# Changing a minibinder against a DUF3558 protein

The target is a DUF3558 domain-containing protein from Amycolatopsis.

Target sequence: MSALAAATVASLVACSGGGAADNNSSPSSSAPDASSSSADPSLKVPAPLPTQELLSDPCSALTDAQLADIGLAPPGKVSQGPPDLCGWSASTIPENRVNVGAVPQNKGGISDIYDQKAQQAYFQPVTVNGYPGVLAAADDLRSSGTCSLWVGITDQLAFTVVTMITTGQNKPKTCESAQKIGAAVVTHLKGAA

Starting binder: MEEVLEILMENVHKYETGKELKYYFKEELKKFKPELSDEEVQEYYVNNFVQVSFIYFFYRKLQ

Backbone model:
């Protein structure tokens, strides 16, 4: 059924179409991202955050001052993806580690994580510094000290924080630590706005 | 590690659960690094968990 083609193509130029009026038939088919507006308004970000720094270098996600405050040792080390991540070790217990990175391959941002809810071993919505987040992972490693957090920063981009706290008093607090780190990343991105 | 991740991507349809994904990652890693202890293999899995999970949840959907 080609009804749409007939409506548009059949109006191919009358050669005496005179009117200098409106050669400016703008293509309203420029892709508005209406499909990225979530049906669940709780997943919409309150204001999109700048993404370019994080996408070009995941180690830019946290400043040296933030790393010191959290107890992570600079420099970070990039691990190539997909997705690309930055890893840091804790300053005093180097076997404790954190990975952070945006996941541009998830073009729906955090809603892509929600679409996979049934396949997650745990799934707990949270708010991270005013942004929609979720604690969720395919394998429940929390008792071993590993926790995964996702935070939406635009309607089309989320980042993840994975804490791997195998030793010390913060092992049972791995998800709390992931949320603290996610909040710091959001704070940094707000400052870059 | 890229070689292990590439093999998982090539065989994405052989595993349907996160448990199977974990199993196949560890088996492929041991083929490339047979000297690793089980603890070391687990550490590799955890350190690459985001990339391994990405292959399962999102790369499969792109196929």
């Amino acid at each position: 059924m080609s009804a749409l083609a007939a409506a548009t193509v059949a109006s191919l130029v009358a050669c005496s179409g005179g009117g200098a009026a409106d050669n400016n038939s703008s293509p309203s088919s420029s892709a508005p991202d209406a499909s990225s507006s979530s049906a669940d308004p709780s997943l919409k970000v309150p204001a999109p955050l700048p993404t370019q720094e994080l996408l070009s270098d995941p180690c830019s996600a946290l400043t040296d001052a933030q790393l010191a405050d959290i107890g992570l040792a600079p420099p970070g080390k990039v691990s190539q993806g997909p997705p690309d991540l930055c890893g840091w070790s804790a300053s005093t217990i180097p076997e404790n580690r954190v990975n952070v990175g945006a996941v541009p391959q998830n073009k729906g941002g955090i809603s892509d994580i929600y679409d996979q809810k049934a396949q997650q071993a745990y799934f707990q919505p949270v708010t991270v510094n005013g942004y929609p987040g979720v604690l969720a992972a395919a394998d429940d490693l929390r008792s071993s000290g590993t926790c995964s957090l996702w935070v939406g920063i635009t309607d089309q981009l989320a980042f993840t924080v994975v804490t791997m706290i195998t030793t010390g008093q913060n092992k049972p607090k791995t998800c709390e630590s992931a949320q603290k780190i996610g909040a710091a990343v959001v704070t940094h991105l707000k400052g870059a706005a | 590690m890229e070689e292990v991740l590439e093999i998982l991507m090539e065989n994405v349809h052989k595993y349907e659960t996160g448990k199977e994904l974990k199993y196949y990652f560890k088996e492929e890693l041991k083929k490339f690094k047979p000297e690793l202890s089980d603890e070391e293999v687990q550490e590799y899995y955890v350190n690459n968990f985001v990339q391994v999970s990405f292959i399962y949840f999102f790369y499969r959907k792109l196929q």

Every structure and effect on binding described here is a computed prediction rather than a measurement.

## Trial 1

Q: Binder Tyr45 hydrogen-bonds to target Asp139, and binder Asn47 makes a backbone hydrogen bond to target Asn99. What happens with alanine in place of Tyr45 and histidine in place of Asn47?

A: The variant ranks far below the start, which remains the working design. The binder cannot be placed reliably. Losing those bonds may be responsible, but the two changes cannot be separated.

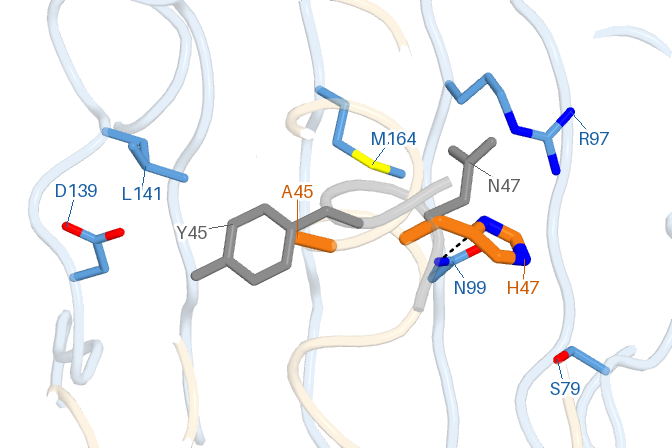
Alanine in place of Tyr45 and histidine in place of Asn47 (old side chains gray, new orange), with target residues including Asn99 and Asp139 in blue. Throughout, dashed lines are the polar contacts of just the one model drawn; only those that persist from model to model count as bonds in the text.

## Trial 2

Q: Binder Phe54 rests against target Pro82, Pro83 and Gln105. How does threonine in its place fare?

A: Predicted binding is stronger, and the change is kept. Thr54 still touches Pro83 and Gln105, while binder Met9 and Gln51 take up Pro82 and binder Asn47 adds a hydrogen bond to target Asn99. A smaller side chain may let its helix settle closer.

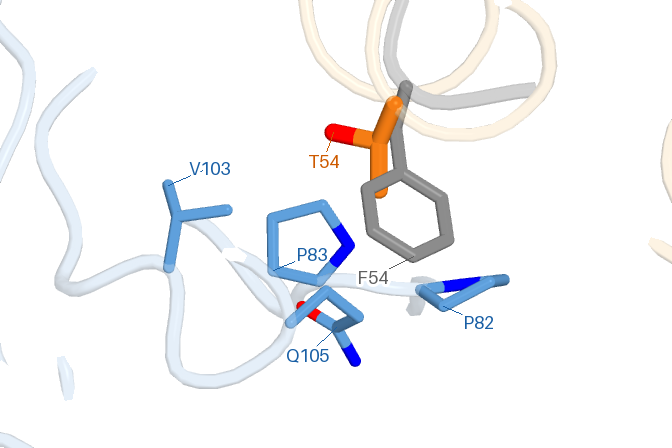
Threonine in place of Phe54, with target Pro82, Pro83 and Gln105.

## Trial 3

Q: Binder Leu5 grazes target Gln80 and Gly81, while binder Phe57 lies against target Gln116, Gln119 and Ala138. What about aspartate in place of Leu5 and leucine in place of Phe57?

A: The pair ranks far worse and is dropped. No dependable binding arrangement emerges, so contacts cannot show which change matters.

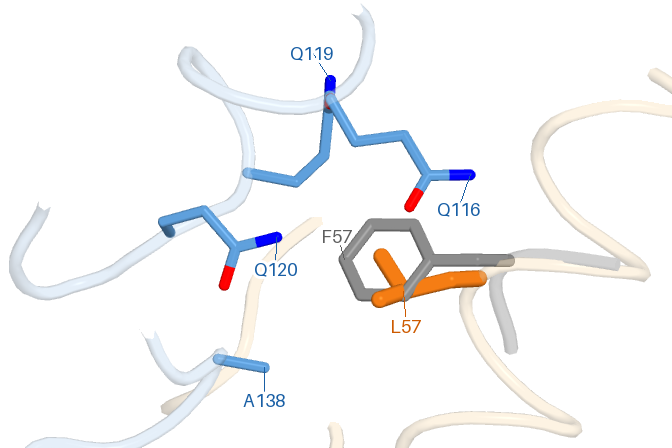
Leucine in place of Phe57, with target Gln116, Gln119 and Ala138.

## Trial 4

Q: Binder Val46 sits against Thr146 and Met164 on the target's strands. What does isoleucine in its place do?

A: It ranks lower, so valine stays. Ile46 touches only Met164, and binder Asn47 loses its hydrogen bonds to target Asn99. The extra carbon may push the helix out of position.

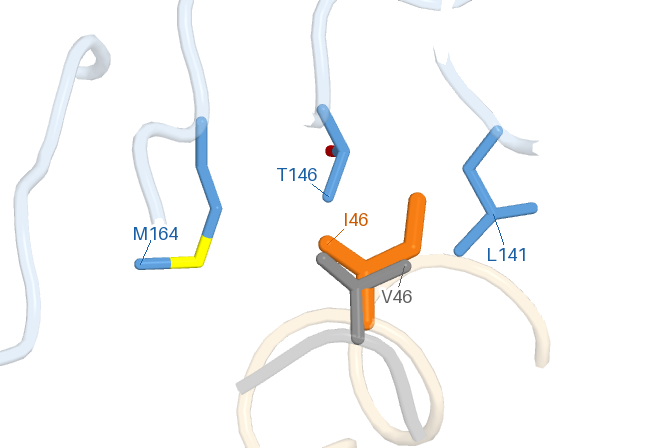
Isoleucine in place of Val46, with target Thr146 and Met164.

## Trial 5

Q: At that same site against target Thr146 and Met164, how does histidine in place of Val46 fare?

A: Predicted binding is much weaker, and valine stays again. His46 meets target Leu141 instead, and hydrogen bonds from binder Asn47 and Gln51 to target Asn99 and Ser79 disappear. The polar ring probably fits poorly in valine's space.

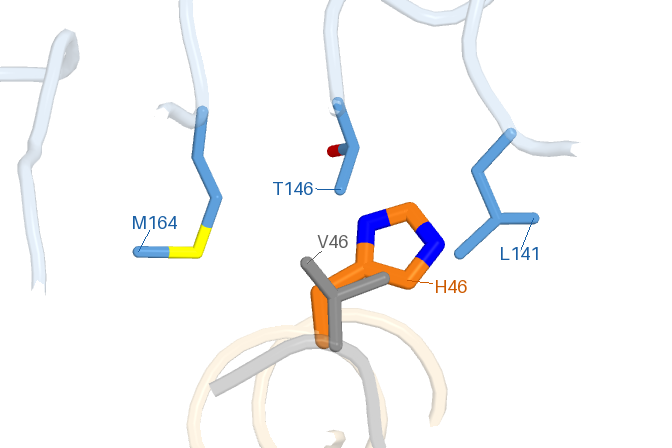
Histidine in place of Val46, with target Leu141, Thr146 and Met164.

## Trial 6

Q: Binder Val50 touches target Pro83, Leu85 and Thr160. What follows from phenylalanine in its place?

A: The variant ranks worse and is set aside. The ring also reaches target Asn99, Val100, Gly101 and Val162, but binder Asn47 loses its hydrogen bonds to Asn99 and binder Val46 leaves target Thr146. Added bulk seems to displace more valuable contacts.

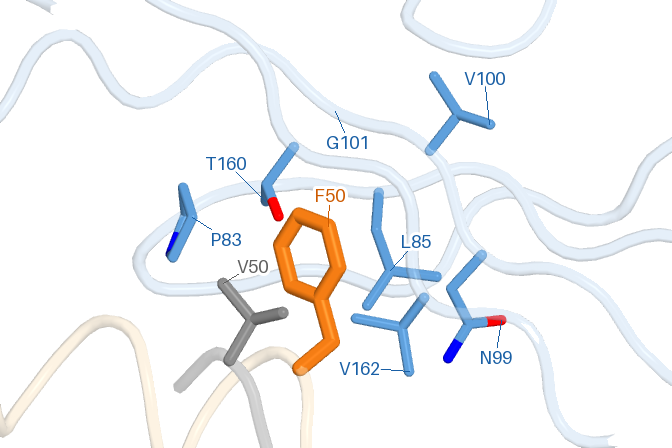
Phenylalanine in place of Val50, with target Pro83, Leu85, Asn99 and Thr160.

## Trial 7

Q: Tyr15, in a binder loop, has no lasting contact with the target. What happens with phenylalanine in its place?

A: This ranks higher and becomes the working design. Phe15 makes no lasting contact either, so the interface does not explain the gain.

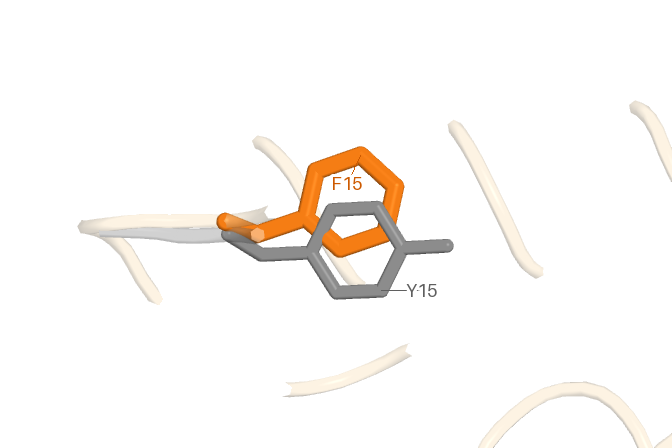
Phenylalanine in place of Tyr15, with no target residue near enough to draw.

## Trial 8

Q: Binder Gln51 hydrogen-bonds to the target's Ser79 and Pro83 backbone, and touches the intervening Gly81 and Pro82. How does glycine in its place fare?

A: It ranks far lower and is discarded. Gly51 holds no stable contact, and the binder shifts, losing contacts with target Thr146, Asn99 and Pro83. A new salt bridge from binder Lys61 to target Asp115 does not compensate. Glutamine probably anchors the helix, which glycine may also loosen.

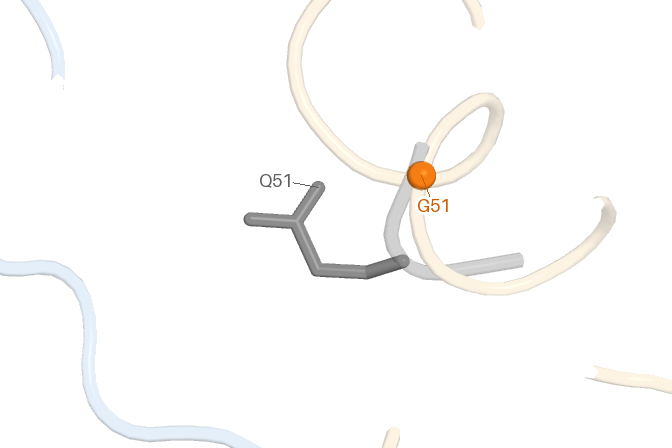
Glycine in place of Gln51, with the old binder overlaid on the new pose and no target residue near enough to draw.

## Trial 9

Q: Binder Phe57 contacts target Gln116, Gln119 and Ala138. What does tyrosine in its place do?

A: Predicted binding is weaker, so phenylalanine remains. Tyr57 keeps the glutamines but loses Ala138, perhaps because accommodating its hydroxyl moves the ring.

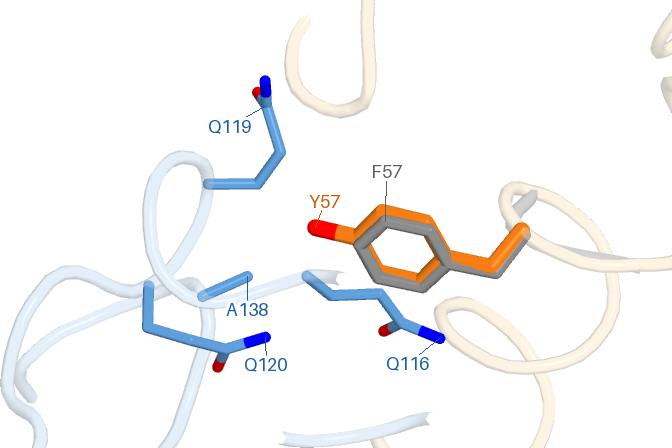
Tyrosine in place of Phe57, with target Gln116, Gln119 and Ala138, and the old binder overlaid on the new pose.

## Trial 10

Q: Binder Phe58 lies against target Gln105, Asn106 and Asp112. What about leucine in its place?

A: The ranking is essentially unchanged, and leucine is not adopted. Leu58 retains only Gln105, while binder Phe49 gains target Ala138. This polar patch seems to have little need for an aromatic ring.

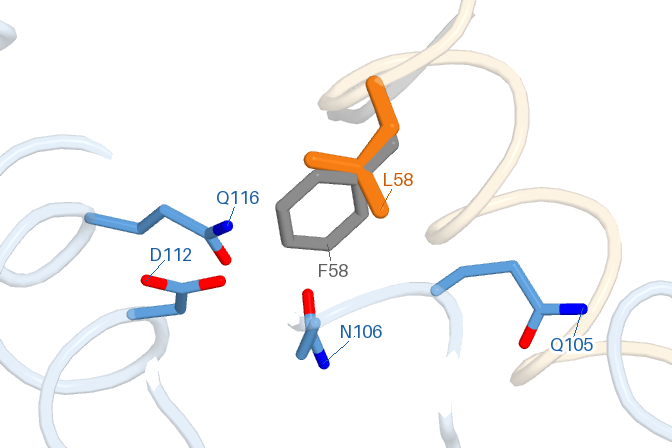
Leucine in place of Phe58, with target Gln105, Asn106 and Asp112.

## Trial 11

Q: What happens when the only change is leucine in place of Phe57, the binder ring against target Gln116, Gln119 and Ala138?

A: The variant ranks much worse and is dropped. Leu57 touches only Gln116, adding a backbone hydrogen bond there, and binder Asn47 loses a hydrogen bond to target Asn99. Leucine apparently cannot span the site, which could also account for trial 3.

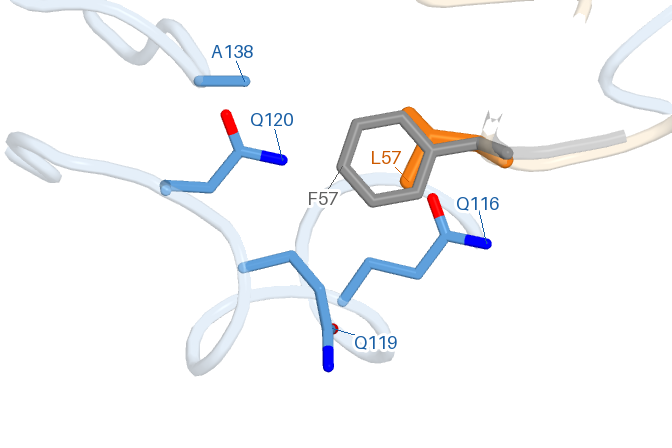
Leucine in place of Phe57, with target Gln116, Gln119 and Ala138.

## Trial 12

Q: Binder Tyr59 leans on target Pro82. How does phenylalanine in its place fare?

A: Predicted binding is about the same, so tyrosine stays. Phe59 keeps Pro82 and adds target Gln105, suggesting that the hydroxyl contributes little.

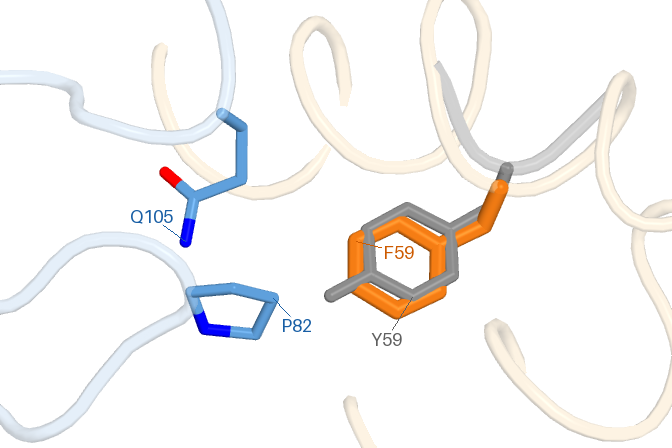
Phenylalanine in place of Tyr59, with target Pro82 and Gln105.

## Trial 13

Q: Gly18, in the binder's second helix, makes no consistent target contact. What does phenylalanine in its place do?

A: It ranks better and is carried forward. The ring reaches the target loop at Ala138 and Asp139, probably covering previously unused surface. Binder Glu2 also gains a hydrogen bond to target Gln80, and binder Tyr59 reaches target Gln105.

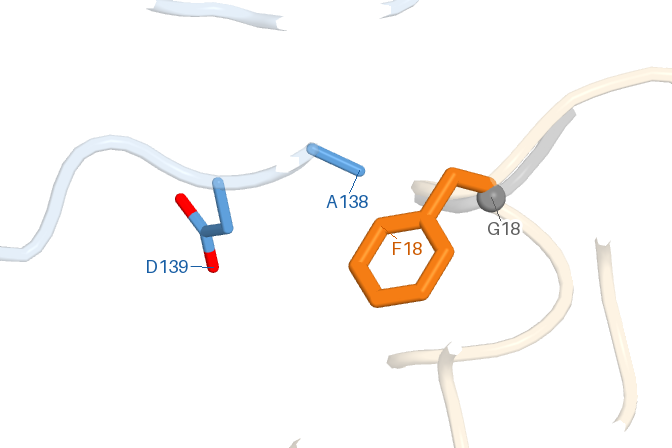
Phenylalanine in place of Gly18, with target Ala138 and Asp139.

## Trial 14

Q: Binder Leu5 brushes target Gln80 and Gly81, and binder Phe57 spans target Gln116, Gln119 and Ala138. What about serine in place of Leu5 with histidine in place of Phe57?

A: Together they rank lower, and neither is kept. Ser5 skims target Gly81 and Pro82, His57 holds only Gln116, and binder Glu2 loses its bond to Gln80. Reduced coverage at position 57 is a plausible cause, though serine may contribute.

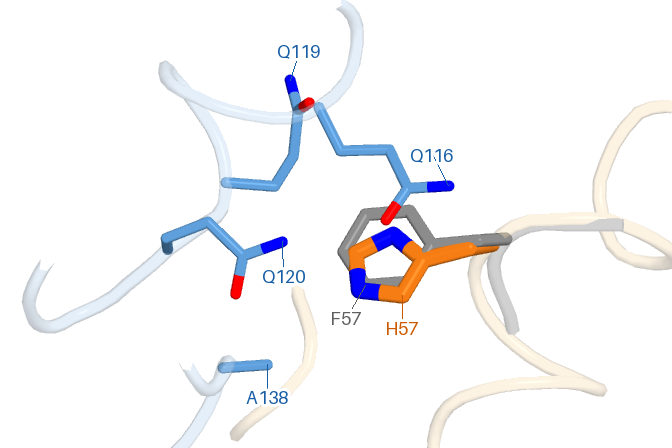
Histidine in place of Phe57, with target Gln116, Gln119 and Ala138.

## Trial 15

Q: Binder Glu2 touches and hydrogen-bonds to target Gln80, while binder Phe58 meets target Gln105, Asn106 and Asp112. What happens with lysine in place of each?

A: Predicted binding is stronger, and both join the working design. Lys2 only grazes Gln80, whereas Lys58 keeps Gln105 and forms a salt bridge with Asp112. That charge pairing may explain the gain, but neither change is tested alone.

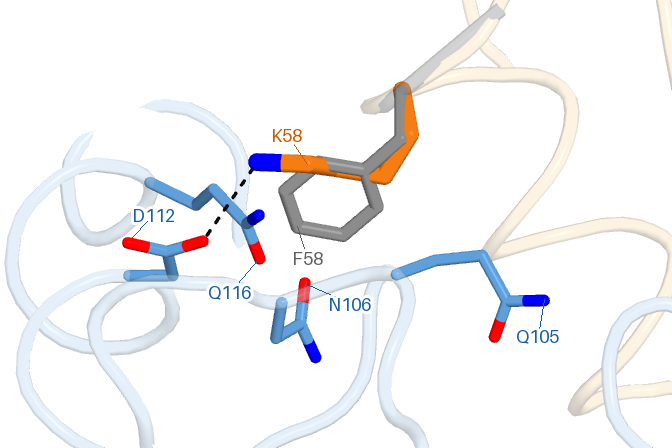
Lysine in place of Phe58, with target Gln105, Asn106 and Asp112.

## Trial 16

Q: Binder Ile55 rests on target Pro82, and binder Phe57 on target Gln116, Gln119 and Ala138. How do serine in place of Ile55 and arginine in place of Phe57 fare?

A: They rank far worse and are dropped. Ser55 has no stable contact, and Arg57 misses Ala138. The binder shifts, pairing its Glu43 with target Arg97 but losing contacts with target Pro82, Asn99 and Ala137. Lost hydrophobic packing at either position could be responsible.

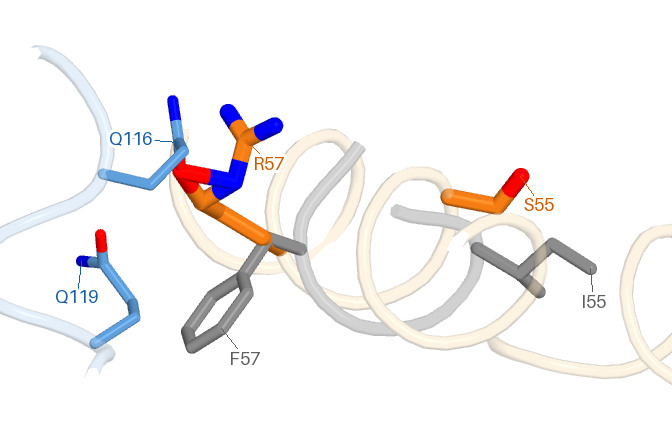
Serine in place of Ile55 and arginine in place of Phe57, with target Gln116 and Gln119, and the old binder overlaid on the new pose.

## What this target wants

The best design ranks far above the start and has a confidently predicted interface. Its new residues are Lys2, Phe15, Phe18, Thr54 and Lys58.

Final binder: MKEVLEILMENVHKFETFKELKYYFKEELKKFKPELSDEEVQEYYVNNFVQVSTIYFKYRKLQ

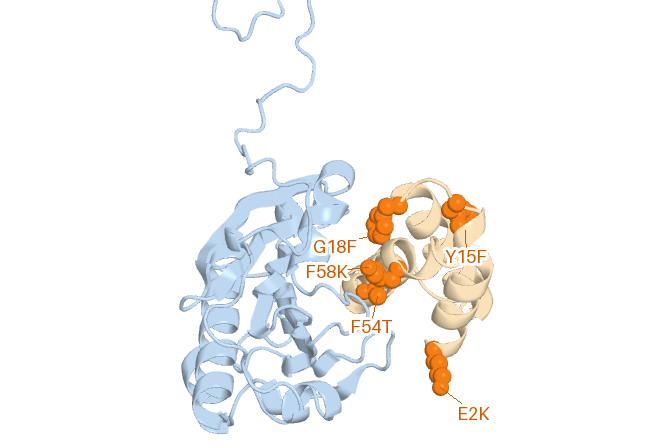
The final complex, with the target pale blue, the binder pale orange and side chains that differ from the start as orange spheres.

The binder's third helix carries most of the interface. There the predictions favor compact valines at 46 and 50, threonine over phenylalanine at 54, and Gln51 bonded to the target's Ser79 and Pro83 backbone. They favor phenylalanine at 57, where no replacement is seen to reach target Ala138. Lys58 appears to suit target Asp112, while position 59 accepts tyrosine or phenylalanine.

Binder Phe18 adds favorable packing at target Asp139, alongside binder Lys22, Tyr45 and Phe49, whose individual contributions are untested.

The predictions argue against extra bulk at 46 or 50, glycine at 51 and replacing Phe57. Many lower-ranked variants lose hydrogen bonding between binder Asn47 and target Asn99, so new contacts seem most useful when they leave that anchor intact.